# Designing a nanobody against a bacterial Tox-ART-HYD1 domain-containing protein

Target sequence: MGGDTGKQSLYHYTNEKGANGIFDSNQLNPSLKANNPKDVRYGDGQYLSDIAPETKTPAQLAKQFINVPNKYKYTHYVEIDVSGLEVIKGRDGVFVIPNETALDLIGRIVRSGKVGGK

Starting nanobody, numbered sequentially rather than by an antibody scheme: QVKLEESGGGSVQTGGSLRLTCAASGRTSDIFVFGWFRQAPGKEREFVSGIIVDLGKTGYADSVKGRFTISRDNAKNTVDLQMNSLKPEDTAIYYCAADFAFYGNWGAENFKYWGQGTQVTVSS

Here is the predicted structure of the unmutated complex.
Amino acid sequence: MGGDTGKQSLYHYTNEKGANGIFDSNQLNPSLKANNPKDVRYGDGQYLSDIAPETKTPAQLAKQFINVPNKYKYTHYVEIDVSGLEVIKGRDGVFVIPNETALDLIGRIVRSGKVGGK
Amino acid sequence: QVKLEESGGGSVQTGGSLRLTCAASGRTSDIFVFGWFRQAPGKEREFVSGIIVDLGKTGYADSVKGRFTISRDNAKNTVDLQMNSLKPEDTAIYYCAADFAFYGNWGAENFKYWGQGTQVTVSS
Repeated sequence: MGGDTGKQSLYHYTNEKGANGIFDSNQLNPSLKANNPKDVRYGDGQYLSDIAPETKTPAQLAKQFINVPNKYKYTHYVEIDVSGLEVIKGRDGVFVIPNETALDLIGRIVRSGKVGGK
Repeated sequence: QVKLEESGGGSVQTGGSLRLTCAASGRTSDIFVFGWFRQAPGKEREFVSGIIVDLGKTGYADSVKGRFTISRDNAKNTVDLQMNSLKPEDTAIYYCAADFAFYGNWGAENFKYWGQGTQVTVSS
């Protein structure tokens, strides 16, 4: 992880089913306000975080992201190279790539794994 | 830390079958990916097959597709490699490998934990 290499990466947190879908398609679907107005607070797009998966538990991530501890929603991560994309900070720990369609991840997946792994 | 132990190696004639098992112990709940690699004398270690644990996604080297099948038993923390239609070219030491992350490819450099290896010998 080096800011001086020109690389920029952020993390998408999801459950097992979501991670499976990402690997099946090499795409990250946007969160759309029409589908989930309470959770899509910073516009339609791909929601990401700068919180590293090694630093928090799934329950801590859920408390951070949706203010309700939940050990099942954020069990997996995909680290995504966002170089060249428009990334807007929503709040501490929450970023969005404004987008109404799926984001192509070919060439952008840095790594993936389980939250809490090393 | 993770410890990996292979079993099921042995000798078989061309056309035979063997089933290798890799048993994991230690921090097994954090394992995200397993791989099988092999190394024949005087050759570099090469990828054989791999599995992303929770997702069930598998990969195979072209030389073993259709003959080898990787599978996982979550309850036992084991990964098996069923090897059918064996050829003399499959003769090698087979190694189980594991890691906590998948880096988008099956390169051996991406795996932190390795077993001691089990010998597979296929005679004509």

All structures and binding outcomes here are computed, not measured.

## Serine in place of Phe100

The binder's Phe100, in CDR3, rests against target Lys118. What would you predict for target engagement with serine there?

Result: Probably no change, and phenylalanine stays. Serine only grazes Lys118 and the target residues around it. Losing a whole ring at so little cost suggests that this contact contributes little.

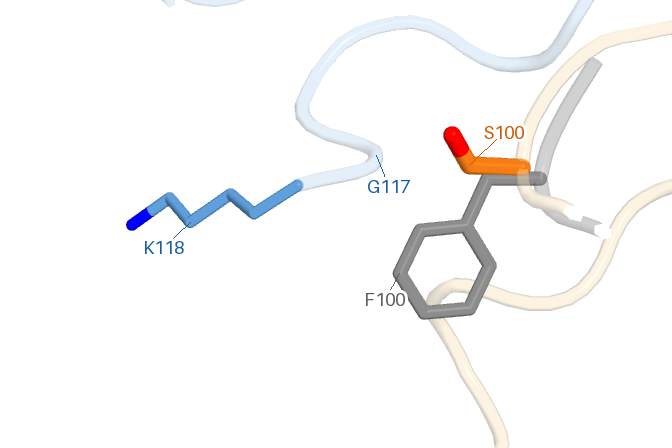
Serine in place of Phe100 near target Gly117 and Lys118, with the old side chain gray, the new one orange and target residues blue. Dashes in these pictures mark polar contacts in a single prediction; the discussion ignores those that don't recur across predictions.

## Methionine in place of Phe32, arginine in place of Lys57, alanine in place of Tyr103

In the binder, Phe32 of CDR1 lies on the target strand at Ser112, Gly113 and Lys114. Lys57 of CDR2 makes a hydrogen bond to target Asn20 and a salt bridge to Asp24, while Tyr103 of CDR3 leans on target Arg111. Would you agree that this mutant outbinds the starting design?

Result: Disagree; predicted binding is far worse, and the mutant is dropped. It has no reliable modelled position on the target. Removing two aromatic rings may be too costly, but the three effects cannot be separated.

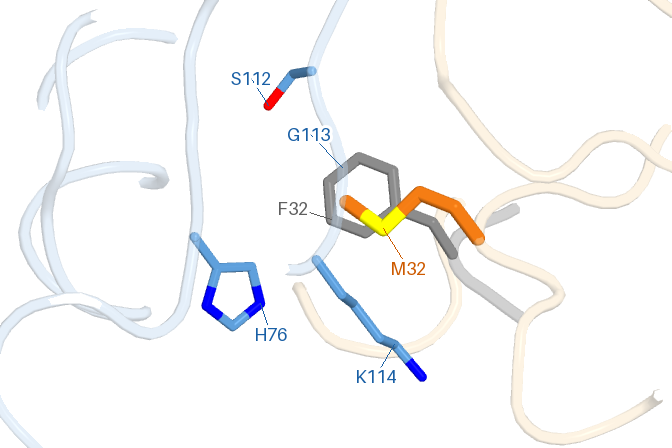
Methionine in place of Phe32, with target His76, Ser112, Gly113 and Lys114.

## Arginine in place of Lys57

The binder's Lys57 reaches Asn20 and Asp24 on a target helix. Is binding gained or reduced with arginine as the only replacement?

Result: Gained, by prediction, making this the best design so far. Arg57 keeps both interactions and also lies against target Phe23, while binder Leu55 adds a backbone hydrogen bond to Asn20. Arginine's broad, flat charged group probably suits a site with polar partners beside a ring.

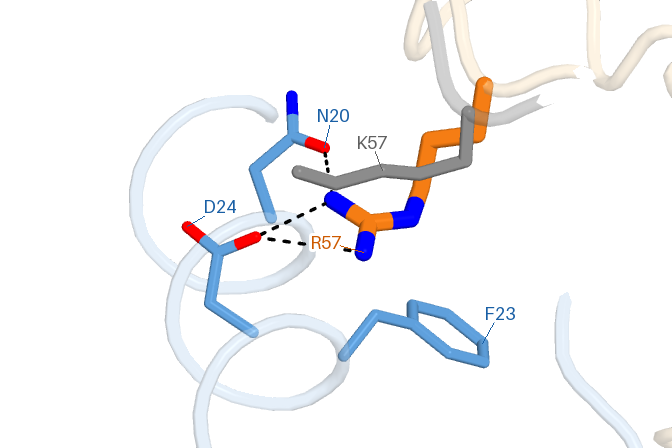
Arginine in place of Lys57, with target Asn20, Phe23 and Asp24.

## Alanine in place of Asp30

The binder's Asp30, in CDR1, only brushes target Lys114, Gly117 and Lys118. Does alanine make it bind better?

Result: No, predicted binding stays about the same, and the replacement is not kept. Ala30 has no lasting contact with the target. Despite the nearby lysines, the acid apparently adds little.

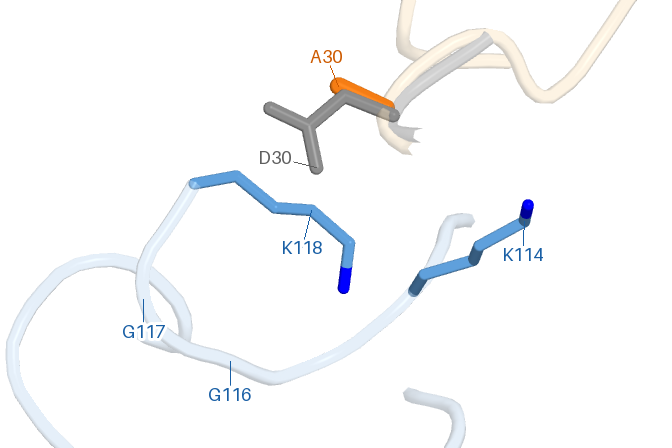
Alanine in place of Asp30, with target Lys114, Gly116, Gly117 and Lys118.

## Glycine in place of Asp54, tryptophan in place of Phe100

The binder's Asp54, in CDR2, hydrogen-bonds to target His76 and sits against Lys114, forming a salt bridge. Binder Phe100 touches target Lys118. Does this pair of replacements damage binding?

Result: It doesn't; predicted binding is stable, though the pair is not adopted. Gly54 bonds to His76 through its backbone, Trp100 still meets Lys118, and binder Arg57 settles against target Asn20. The salt bridge goes, as do the backbone hydrogen bonds from binder Ser29 and Ile31 to Lys114. Either those bonds are dispensable or other changes offset them.

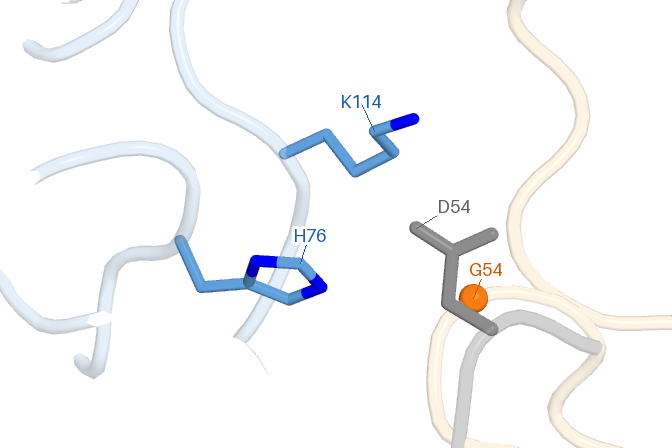
Glycine in place of Asp54, with target His76 and Lys114.

## Glutamate in place of Ser29, alanine in place of Asp30, leucine in place of Ile31

The binder's Ser29 and Ile31 make backbone hydrogen bonds to target Lys114, and Asp30 skims the surface between them. True or false: these CDR1 replacements would cost some binding?

Result: False; a gain is predicted, and all three join Arg57 in the best design so far. Glu29 keeps its backbone bond, Ala30 lightly touches the target, and Leu31 only brushes Lys114. These contacts do not explain the gain. Since Ala30 alone was neutral, the other replacements or the combination may favor a better loop shape.

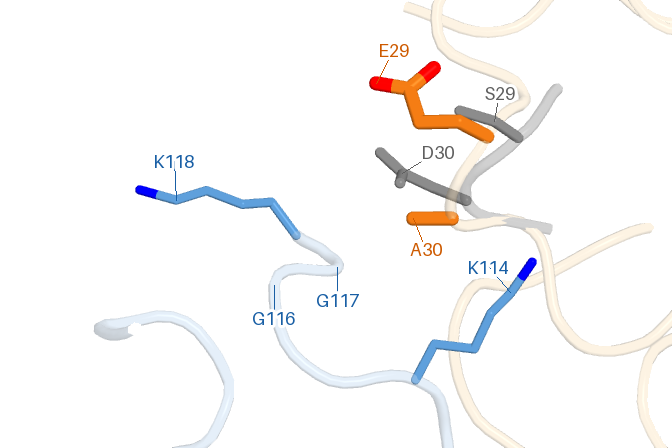
Alanine in place of Asp30 and glutamate in place of Ser29, with target Lys114, Gly116, Gly117 and Lys118.

## Serine in place of Glu29, lysine in place of Arg57, glutamate in place of Ala101

The binder's Glu29 holds target Lys114 through its backbone, Arg57 engages target Asn20, Phe23 and Asp24, and Ala101 of CDR3 sits against target Arg111. What consequence would you predict for engagement?

Result: Probably much weaker engagement, so none is kept. Ser29 retains the backbone bond. Lys57 keeps Phe23 and Asp24, but both it and binder Leu55 lose their hydrogen bonds to Asn20. Glu101 forms salt bridges with target Arg111 and Lys118 and a hydrogen bond with Tyr77, yet also approaches the target's Glu54. That repulsion and the lost bonds may outweigh the new pairings.

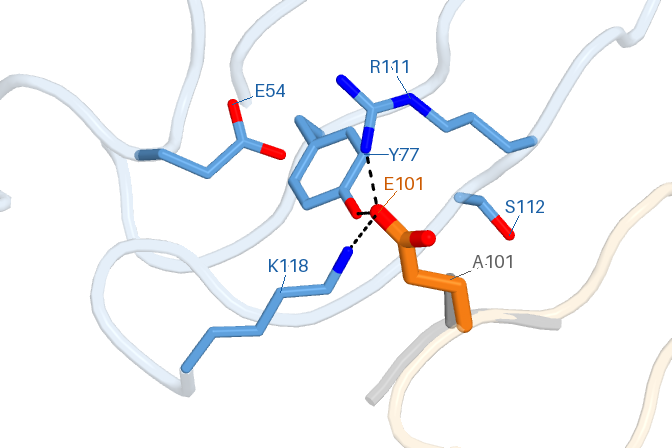
Glutamate in place of Ala101, with target Glu54, Tyr77, Arg111, Ser112 and Lys118.

## Glutamate in place of Ala108

The binder's Ala108, in CDR3, makes no consistent contact with the target. Would you agree that this mutant beats the best design so far?

Result: Disagree; the two are predicted to be about equal, and alanine stays. Glu108 also remains clear of the target, presumably leaving its charge without a partner there.

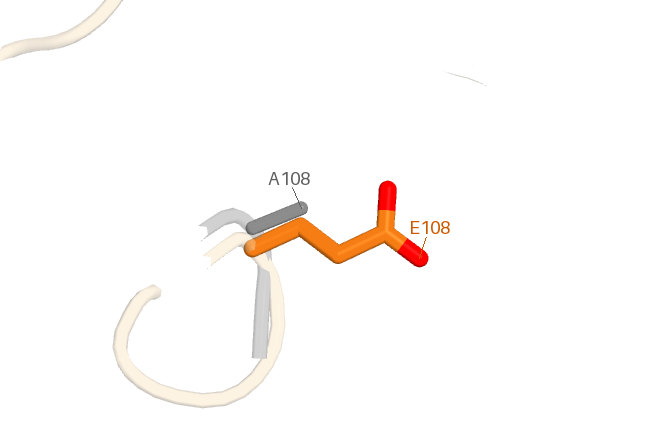
Glutamate in place of Ala108, with no target residue close enough to be drawn.

## Tryptophan in place of Phe32, threonine in place of Asp54, lysine in place of Arg57

The binder's Phe32 covers target His76 and Ser112 through Lys114. Asp54 bonds to His76 and Lys114, and Arg57 meets target Asn20, Phe23 and Asp24. Is binding gained or reduced?

Result: Sharply reduced, in the prediction, and the mutant is discarded. No dependable bound arrangement emerges. Lysine has already fared worse than arginine at 57, and a larger ring beside the loss of an acid could add to the harm.

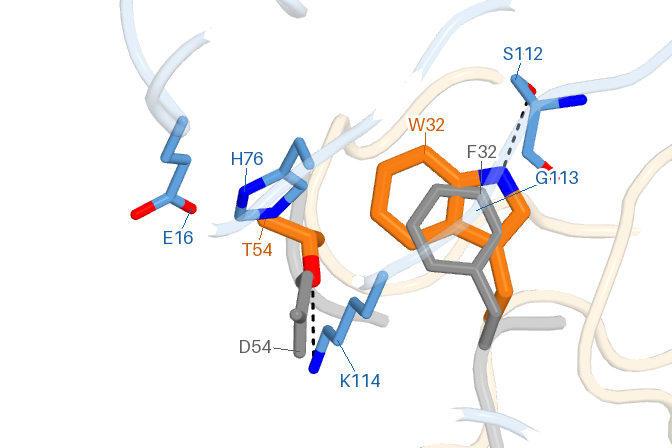
Tryptophan in place of Phe32 and threonine in place of Asp54, with target Glu16, His76, Ser112, Gly113 and Lys114.

## Isoleucine in place of Leu55

The binder's Leu55, in CDR2, nestles against Glu16, Ala19, Asn20 and Phe23 of the target helix, and its backbone bonds to Asn20. Does its isomer bind better?

Result: No, it is expected to bind worse, so leucine stays. Ile55 loses Glu16 and the backbone bond. Binder Ile52 now touches Phe23, but Arg57 loses its hydrogen bond to Asn20. Branching closer to the backbone probably shortens the side chain's reach and shifts the loop.

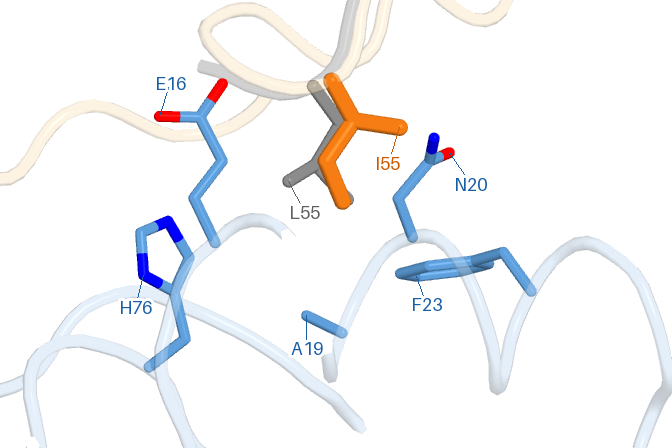
Isoleucine in place of Leu55, with target Glu16, Ala19, Asn20, Phe23 and His76.

## Valine in place of Ala30, proline in place of Asp54

The binder's Ala30 skims target Lys114, Gly117 and Lys118, while Asp54 bonds to target His76 and Lys114. Do these replacements damage binding?

Result: They do; predicted binding suffers badly, and both are dropped. The mutant cannot be placed on the target with confidence. A mutant with glycine at 54 held its own, so proline's rigid backbone is a likelier culprit than the missing charge, although valine may contribute.

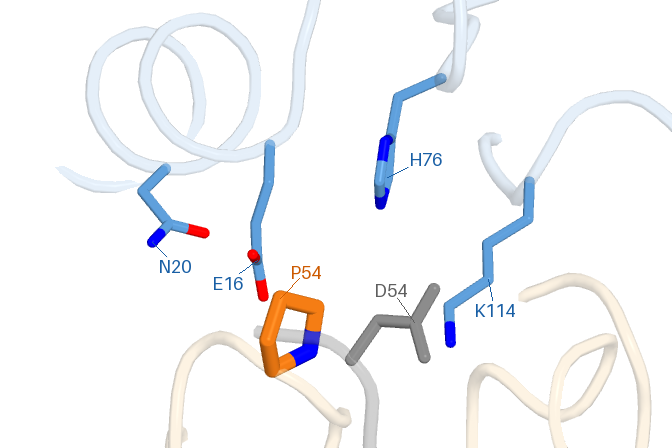
Proline in place of Asp54, with target Glu16, Asn20, His76 and Lys114.

## Glycine in place of Phe32, tryptophan in place of Leu55, lysine in place of Phe100

The binder's Phe32 lies on the target strand and His76, Leu55 on the target helix, and Phe100 on target Lys118. True or false: this mutant would lose binding?

Result: True, a large loss is predicted, and nothing carries forward. How it would sit on the target is uncertain. Glycine removes a packing surface, tryptophan may crowd the helix, and lysine puts a positive charge near Lys118. Any of these could matter.

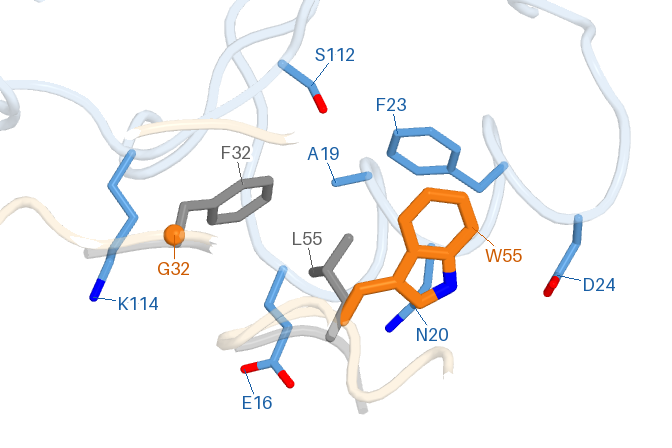
Tryptophan in place of Leu55 and glycine in place of Phe32, laid onto the earlier design's pose, with target Glu16, Ala19, Asn20, Phe23, Asp24, Ser112 and Lys114.

## Tyrosine in place of Phe32, tryptophan in place of Phe100

The binder's Phe32 touches target His76 and Ser112 through Lys114, and Phe100 touches target Lys118. What would you predict for engagement with these related rings?

Result: Probably weaker engagement, so both phenylalanines stay. Tyr32 remains on the strand and adds a hydrogen bond to Ser112, but leaves His76. Trp100 still rests on Lys118. Since Trp100 appeared earlier in a neutral mutant, suspicion falls on tyrosine, whose hydroxyl may fit poorly here.

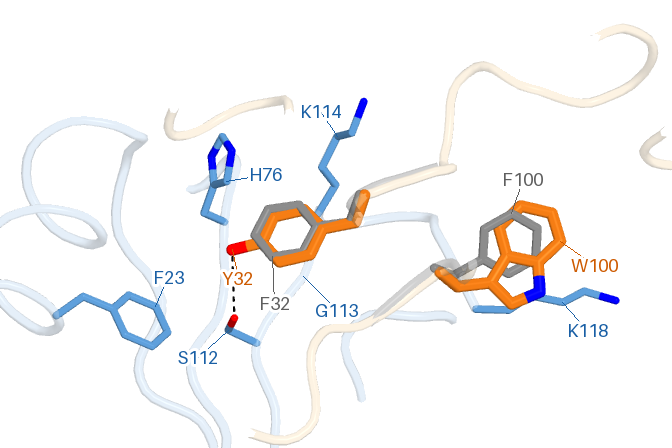
Tyrosine in place of Phe32 and tryptophan in place of Phe100, with target Phe23, His76, Ser112, Gly113, Lys114 and Lys118.

## Phenylalanine in place of Leu55, isoleucine in place of Phe100

The binder's Leu55 contacts target Glu16, Ala19, Asn20 and Phe23, and Phe100 contacts target Lys118. Would you agree that this mutant beats the best design so far?

Result: Agree; it is predicted to bind better and becomes the best design so far. Phe55 covers the same helix residues without the backbone bond to Asn20, and Ile100 keeps the Lys118 contact. A broader nonpolar face near Ala19 and Phe23 may help, though neither replacement is tested alone.

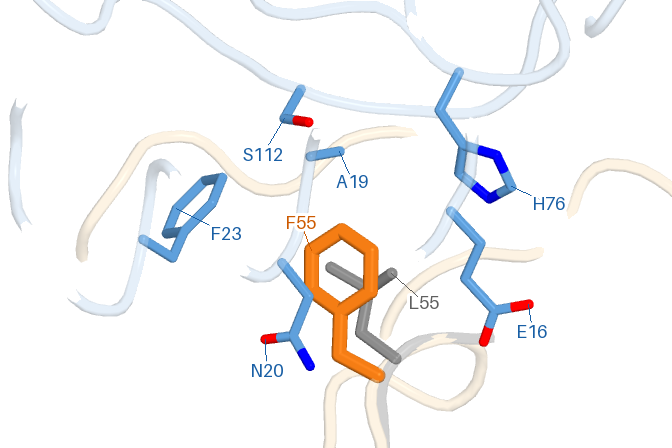
Phenylalanine in place of Leu55, with target Glu16, Ala19, Asn20, Phe23, His76 and Ser112.

## Tryptophan in place of Phe32, lysine in place of Arg57

The binder's Phe32 rests on target Ser112 through Lys114. Arg57 bonds to target Asn20 and Asp24 and lies against Phe23. Is binding gained or reduced?

Result: Greatly reduced, by prediction, and the pair is rejected. No trustworthy complex emerges. Altering the hold on both strand and helix may be too disruptive, but each replacement's share is unknown.

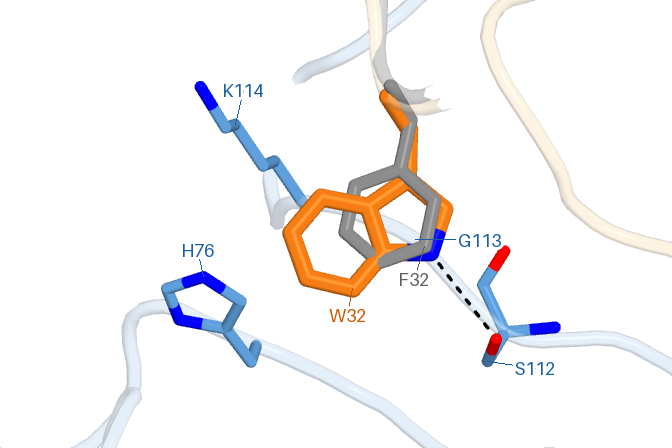
Tryptophan in place of Phe32, with target His76, Ser112, Gly113 and Lys114.

## Tryptophan in place of Phe32

The binder's Phe32 lies across target Ser112, Gly113 and Lys114. Does tryptophan alone make it bind better?

Result: No, predicted binding is far worse, and phenylalanine stays. Trp32 keeps the strand contacts, reaches target His76 and hydrogen-bonds to Ser112. However, binder Asp54 loses its bond to His76 and its close packing on Lys114. The larger ring probably crowds its neighbor and disturbs the fit.

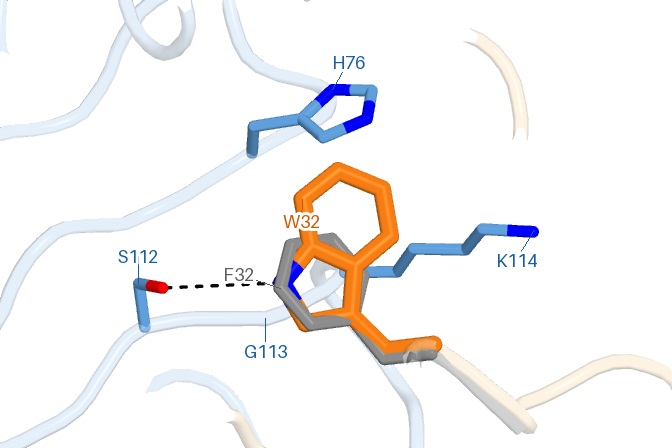
Tryptophan in place of Phe32, with target His76, Ser112, Gly113 and Lys114.

## What this target wants from a binder

The best design overall carries Glu29, Ala30, Leu31, Phe55, Arg57 and Ile100. It is predicted to bind far better than the starting nanobody, with a confidently modelled interface.

Final sequence: QVKLEESGGGSVQTGGSLRLTCAASGRTEALFVFGWFRQAPGKEREFVSGIIVDFGRTGYADSVKGRFTISRDNAKNTVDLQMNSLKPEDTAIYYCAADIAFYGNWGAENFKYWGQGTQVTVSS

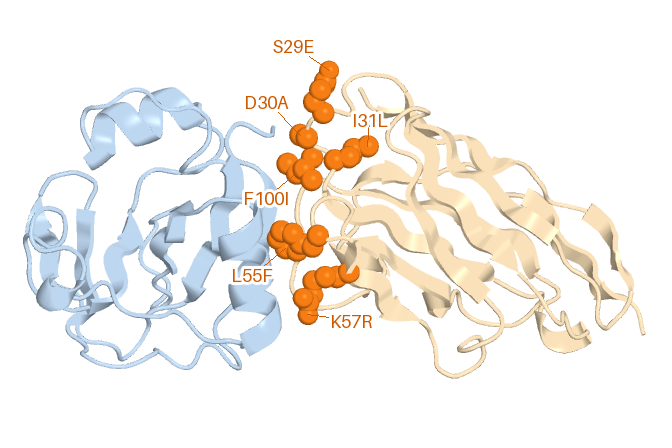
The final complex, with the target pale blue, the binder pale orange and side chains that differ from the start as orange spheres.

Against the target helix, the predictions favor arginine at binder position 57, engaging Asn20, Phe23 and Asp24. At 55 they favor a nonpolar side chain that reaches from Glu16 to Phe23: leucine serves, and phenylalanine appears in the best design.

Against the target strand, they favor phenylalanine at binder position 32, apparently for its size and shape. Every mutant that changes it fares worse, though only tryptophan is tested alone. Binder Glu29 and Leu31 hold target Lys114 through their backbones. Asp54 bonds to target His76 and Lys114, but its charge may be optional.

In CDR3, Phe102 rests on target Phe23 and pairs backbone to backbone with Ser112, while Ala101 and Tyr103 lie against target Arg111. None of these is varied alone, so their importance is inferred largely from the structure. Binder positions 30, 100 and 108 look more forgiving.

The predictions argue against tryptophan at 32, isoleucine at 55 and lysine at 57. Less directly, they disfavor tyrosine at 32, proline at 54 and an acid at 101 near the target's Glu54. Here they favor a good fit over extra hydrogen bonds or salt bridges.